# Shaping a nanobody for a DNA mismatch endonuclease

A surface that mixes greasy and charged side chains poses a chemical problem: a binder must shield the first kind from water without leaving the second buried and unpaired. The helices and strands at our site on a bacterial DNA mismatch endonuclease (patch repair protein) form such a surface. Every structure and binding effect here is a computed estimate, not a measurement.

Target: MEPLETTPAVRARMSKQSSRDTQVELALRRALYAAGLRYRVHRRPVRGVRREADIVFVSARVAVFVDGCFWHGCPEHATWPKRNAEFWRTKIEGNRSRDLDTDTRLAEAGWLAVRVWEHESAEAAAERVRAVVELRRAAH

Starting nanobody: EVQLVESGGGQVETGGSLRLSCQASGSTGIPLLMAWFRQRPGKEREFVATINYAGNDITYGSSVKGRFTISRDNAKSTVYLQMNSLKPEDTAVYYCYAFTSRSESWGQGTQVTVSS

Modelled complex:
């Protein structure tokens, strides 16, 4: 496999995927905090599931992931570079499969995964997370 | 997005039983959490029951506990609500709910009417 030939835009996307505390993640956390919710950050909610959630609500058993549109195959932004298109398709499809596996394993352990696209407004995402957390609290 | 289609509503006398079904369809996610809500005349929508994907975390609203049973068949992507010992106050539109990790979905609702 040849080394990936990338543009500045592609390199920027790759860097953002691996970063914690992105602008979107921070905006979401601020909105959740303002709504009266309290949480932990950057935790693995289930010992047997080797995936870290960005935000964790322990009592509600809700694990929140903030997903980059490029790397996780957002339906609205599911585009990939023309160069090395098969490599990118395979990589993104693999990420989608890994996301589904994580969500399913968390569910089997009594946790609920909530996924937020980077393109979503922090306010809309926070309201969705809050609604799910409240539903889970009512159920527990 | 998943699409939810409810069925099984109708009219029944006090003390009777009904079974609601809700089938989830669509290719965009697994319904990790499914639930039933209801909206009684002149009231806000209220929680009835919820069931997680594995079927091992089930909760009921206090007004239906002991009378209603939620279950799911993941192979059919379907959730059920068995409603026994029905009372006139159970008259409502019953809504199916699903959450697939990225979005919630609501069914169109099915009317349940319990006559005296």

Numbering is sequential along each chain and follows no antibody scheme. Each step mutates the running best, initially the starting nanobody.

## Step 1: lysine in place of Phe99

The Lys99 variant is predicted to bind far more weakly than the running best. Phe99, in the binder's CDR3 loop, rests against the target's Leu112, Val114 and Val132; lysine keeps only Val132. A flexible, charged chain probably covers this greasy patch poorly.

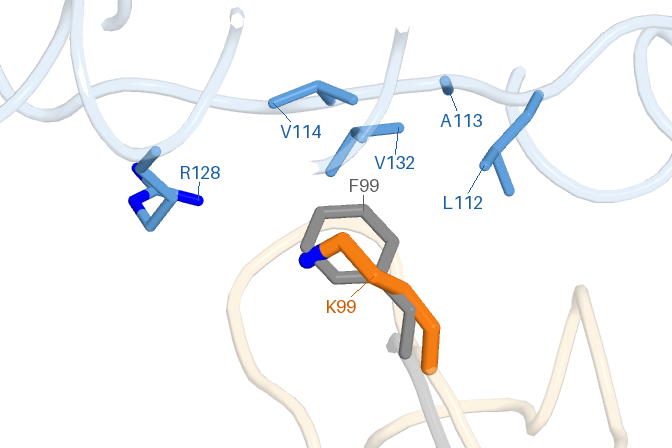
Lysine in place of Phe99 near the target's Leu112, Val114 and Val132, with the old side chain gray, the new orange and target residues blue. Dashes in these pictures mark polar contacts in a single prediction; the text counts only contacts that most of the models share.

## Step 2: isoleucine in place of Gly55

Computationally, the Ile55 binder compares favorably with the running best, and replaces it. Neither residue at this CDR2 position touches the target steadily, so contacts do not explain the gain.

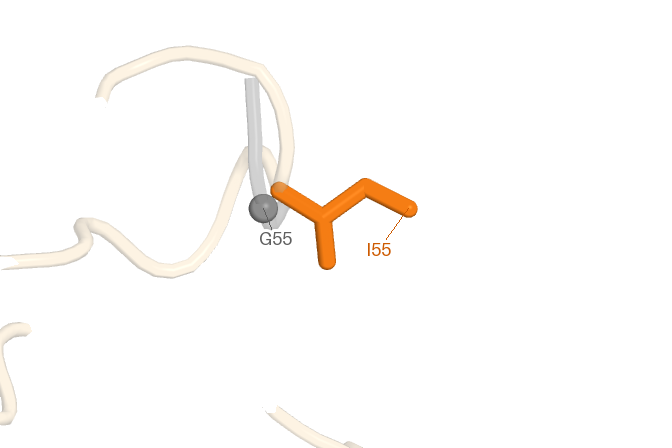
Isoleucine in place of Gly55, with no target residue close enough to draw.

## Step 3: valine in place of Leu32, threonine of Tyr53, glutamate of Asp57, asparagine of Ser101

Given these mutations, expected binding falls far short of the running best, and the complex cannot be modelled reliably. Previously, the binder's Leu32 meets the target's Asp103 and Leu112, and Tyr53 lies along the target's helix at Thr104, Ala107 and Glu108. The binder's Asp57 and Ser101 bond to the target's Arg136 and Asp103, respectively. No single mutation can be blamed.

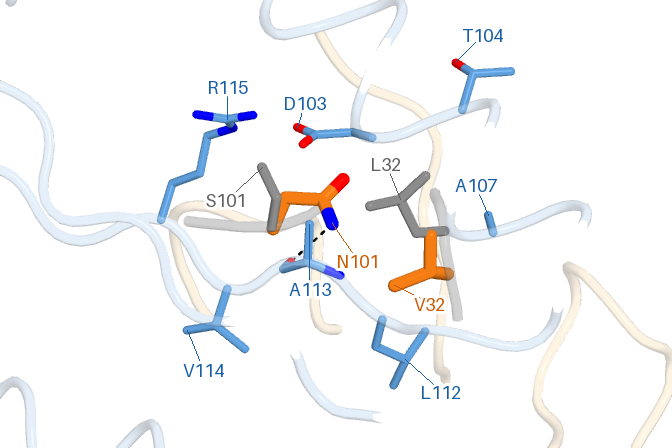
Asparagine in place of Ser101 and valine of Leu32, near the target's Asp103, Leu112 and Arg115.

## Step 4: serine in place of Phe99

For Ser99, the predicted verdict is strongly destabilizing for binding. Serine gives up the ring's contacts with the target's Leu112, Val114 and Arg128, and only grazes Val132. It is probably too small and polar to cover the patch.

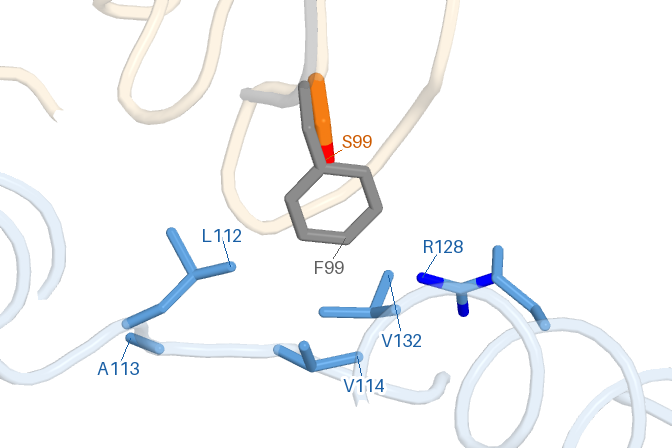
Serine in place of Phe99, near the target's Leu112, Val114 and Val132.

## Step 5: tyrosine in place of Leu32, methionine of Tyr53, asparagine of Thr59, leucine of Phe99

This variant's modelled binding badly underperforms the running best. The original residues span the site, from the target's Asp103 and Thr104 across Leu112 to Ala139. With no trustworthy structure, we cannot tell which contacts fail.

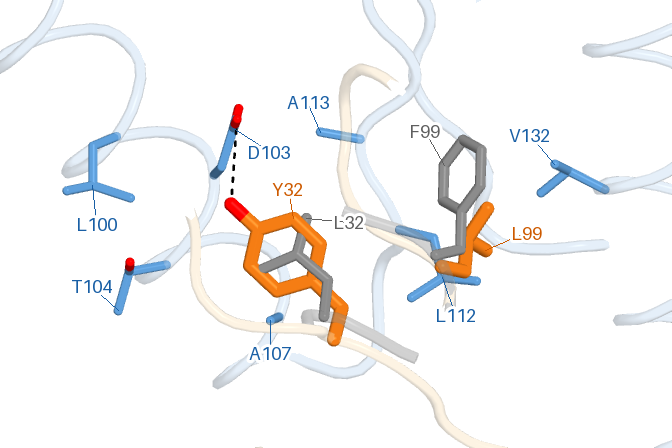
Tyrosine in place of Leu32 and leucine of Phe99, near the target's Asp103, Leu112 and Val132.

## Step 6: glycine in place of Thr59

The Gly59 binder is computed to bind better, and becomes the running best. Thr59, in CDR2, hydrogen-bonds to the backbone of the target's Ala139, which glycine merely brushes. However, the binder's framework Phe47 now reaches the target's Ala138. Removing a branched side chain may let the surfaces settle together.

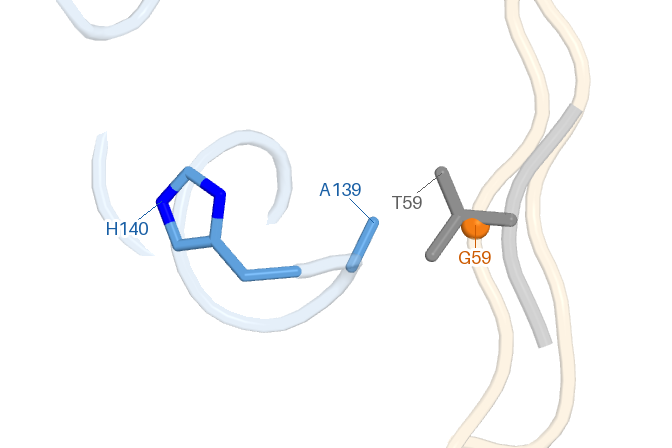
Glycine in place of Thr59, beside the target's Ala139 and His140.

## Step 7: leucine in place of Tyr53, glycine of Asp57, threonine of Tyr97, tyrosine of Ser101

With this set, the variant is expected to trail the running best by a wide margin, and its placement is uncertain. The binder gives up rings that touch the target's Thr104 and Leu135, along with side chains that bond to its Arg136 and Asp103. These effects cannot be separated.

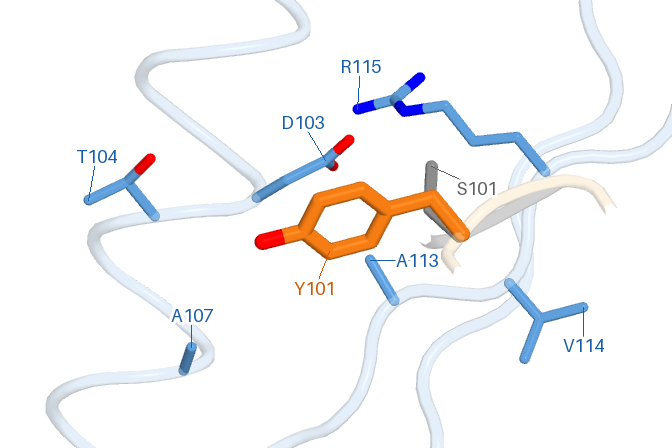
Tyrosine in place of Ser101, near the target's Asp103, Ala113 and Arg115.

## Step 8: proline in place of Ser101

Pro101 is predicted to destabilize binding sharply. Proline retains the backbone hydrogen bond with the target's Arg115 and touches its Asp103 and Ala113, but lacks serine's hydroxyl for bonding to Asp103. The binder's Ile30 also leaves the target's Leu100, and Arg102 loses a backbone bond to the target's Arg128. The rigid ring may fit poorly among these particular neighbors.

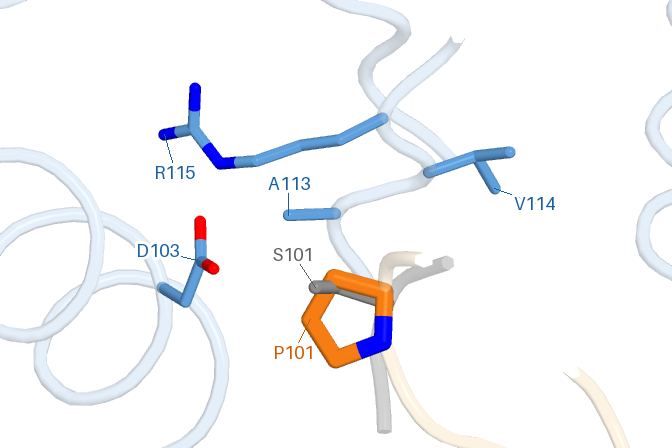
Proline in place of Ser101, near the target's Asp103, Ala113 and Arg115.

## Step 9: serine in place of Asp57

The Ser57 variant falls far below the running best in predicted binding. Asp57, in CDR2, forms a salt bridge with the target's Arg136, whereas serine only skims the target's Ala139. The binder's Asn52 picks up a hydrogen bond to Arg136, but a neutral partner apparently cannot replace the charge pair.

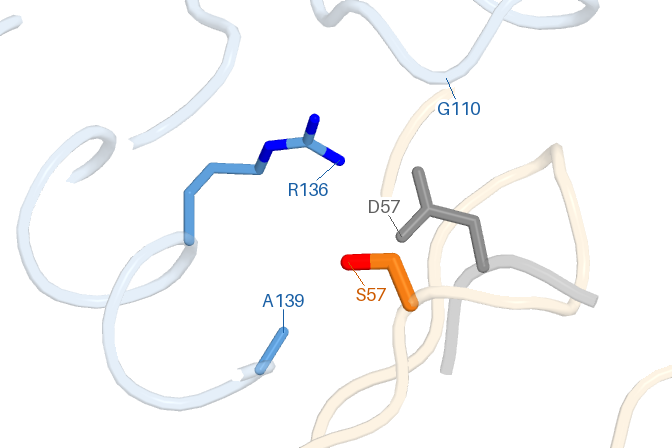
Serine in place of Asp57, near the target's Arg136 and Ala139.

## Step 10: alanine in place of Arg102

Computationally, the Ala102 binder compares very unfavorably with the running best. Arg102, in CDR3, pairs with the target's Asp67 and lies against its Trp117 and Arg115, despite the latter's like charge. Alanine loses the salt bridge and nearly all that contact, suggesting that this position needs reach and bulk.

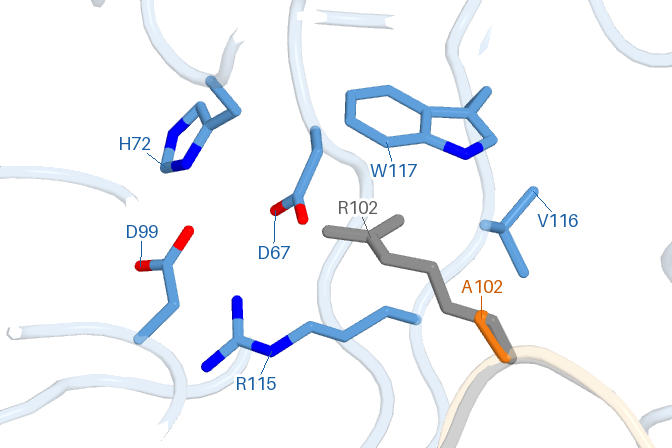
Alanine in place of Arg102, near the target's Asp67, Arg115 and Trp117.

## Step 11: threonine in place of Gly59, isoleucine of Phe99, glutamine of Ser101, tyrosine of Arg102

Given these mutations, we expect much poorer binding than the running best offers. Three alter the CDR3 stretch that meets the target's Leu112, Arg115 and Asp67, and the other reverses step 6. No dependable complex emerges to show which is responsible.

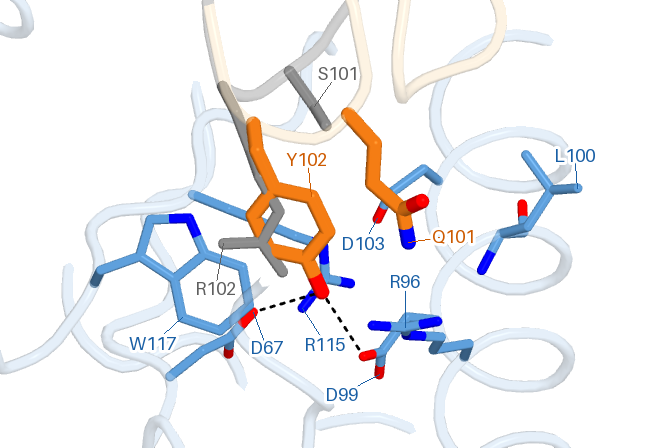
Tyrosine in place of Arg102 and glutamine of Ser101, near the target's Asp67, Asp103 and Trp117.

## Step 12: leucine in place of Phe99

The computed verdict on Leu99 is destabilizing for binding, though less severely than for lysine or serine. Leucine keeps the target's Val132 but loses Leu112 and Val114, and the binder's Phe37 leaves the target's Leu135. Greasiness alone seems insufficient; a flat ring may span the patch better.

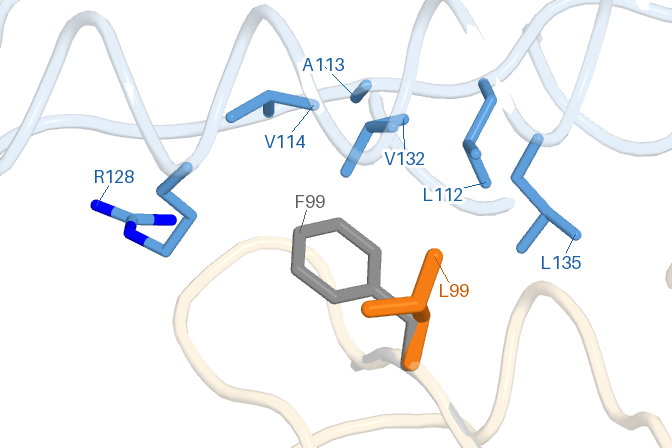
Leucine in place of Phe99, near the target's Leu112, Val114 and Val132.

## Step 13: phenylalanine in place of Gly29, histidine of Phe99, proline of Ser101, tyrosine of Arg102

This variant's predicted binding outperforms the running best, and all four mutations carry forward. Phe29, in CDR1, makes slight contact with the target's Arg96, where glycine had no steady partner. His99 keeps a ring on the target's Leu112 and Val114, trading Val132 for a hydrogen bond to the Ala113 backbone.

Pro101 loses serine's bond to the target's Asp103 but preserves the backbone pairing with Arg115. Tyr102 hydrogen-bonds to the target's Asp67 and lies against Arg115 and Trp117 without arginine's charge repulsion. No mutation earns the credit individually. Since proline alone fares badly in step 8, its effect appears to depend on context.

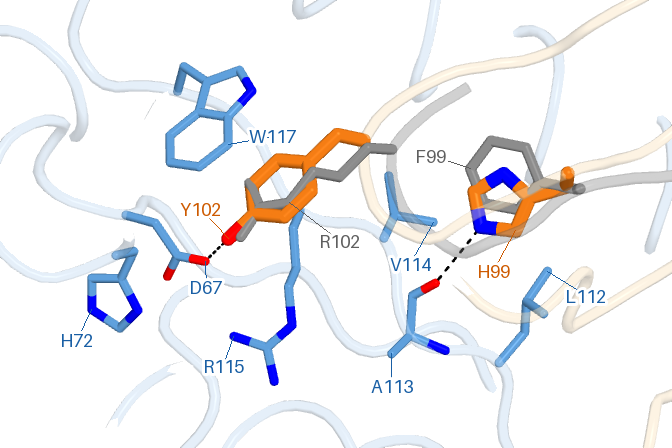
Tyrosine in place of Arg102 and histidine of Phe99, near the target's Asp67, Leu112, Val114 and Trp117.

## Step 14: serine in place of Gly59

In the model, the Ser59 binder performs comparably to the running best, which keeps glycine. Serine restores the hydrogen bond to the backbone of the target's Ala139, while the binder's Thr50 loses contact with that residue. Together with step 6, this suggests that small size matters more here than the bond.

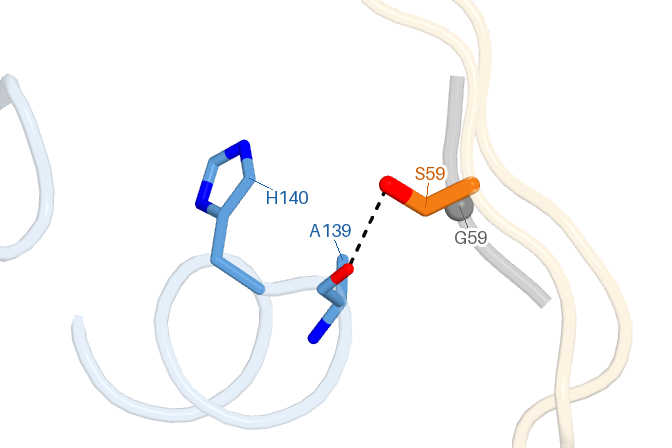
Serine in place of Gly59, beside the target's Ala139 and His140.

## Step 15: tryptophan in place of Thr28, leucine of Ile30, arginine of Ala54, phenylalanine of His99

With these mutations, expected binding lags far behind the running best. Trp28 gains contact with the target's Arg96, Leu30 loosens isoleucine's hold on the target's Leu100, and Arg54 touches the target's Ala107 and Glu108, as alanine does. Phe99 regains the target's Val132 but cannot make histidine's bond to Ala113. The binder's Glu104 also loses its salt bridge with the target's Arg128. Any of these changes could contribute.

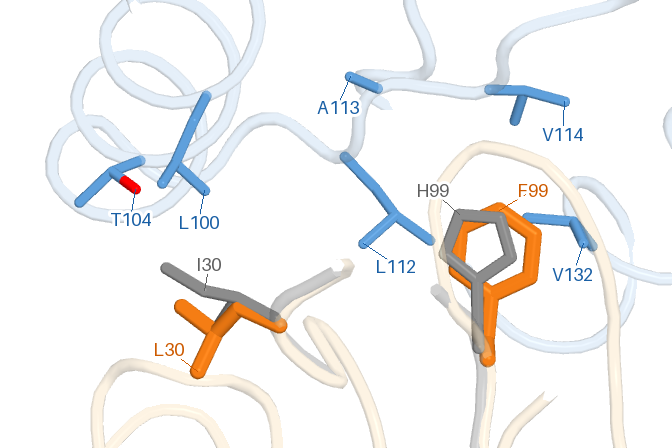
Phenylalanine in place of His99 and leucine of Ile30, near the target's Leu100, Ala113 and Val132.

## The overall best design

The step 13 design carries Phe29, Ile55, Gly59, His99, Pro101 and Tyr102. It is predicted to bind far better than the starting nanobody, with a confidently modelled interface.

Final nanobody: EVQLVESGGGQVETGGSLRLSCQASGSTFIPLLMAWFRQRPGKEREFVATINYAINDIGYGSSVKGRFTISRDNAKSTVYLQMNSLKPEDTAVYYCYAHTPYSESWGQGTQVTVSS

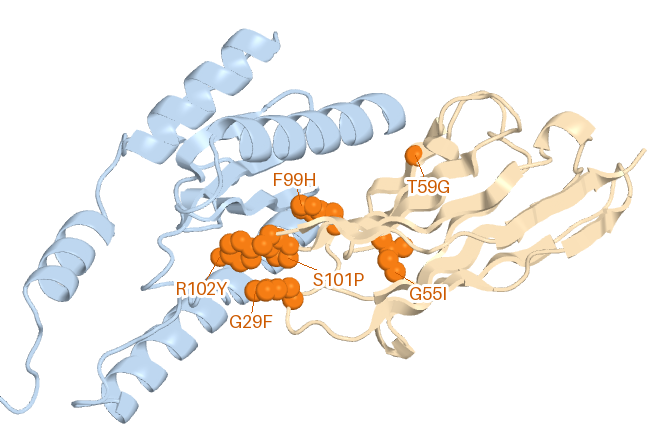
The whole final complex, with the target pale blue, the binder pale orange and side chains that differ from the start as orange spheres.

## What this target wants

In CDR3, the predictions favor a flat ring at binder position 99, over the target's Leu112 and Val114, and a large side chain at 102 that reaches the target's Trp117 and bonds to Asp67. Position 101 pairs with the backbone of the target's Arg115; proline there is favored only in combination with Phe29, His99 and Tyr102.

In CDR2, they favor aspartate at 57, facing the target's Arg136, and glycine or serine at 59. Isoleucine at 55 helps for unexplained reasons. The binder's Leu33, Phe37, Phe47 and Tyr97 surround the target's Leu135, although none is tested alone.

The predictions disfavor lysine, serine or leucine at binder position 99, removing the charge at 57, and shortening 102 to alanine. Changing several interface residues together usually lowers predicted binding sharply, although it can uncover a combination that single mutations would miss.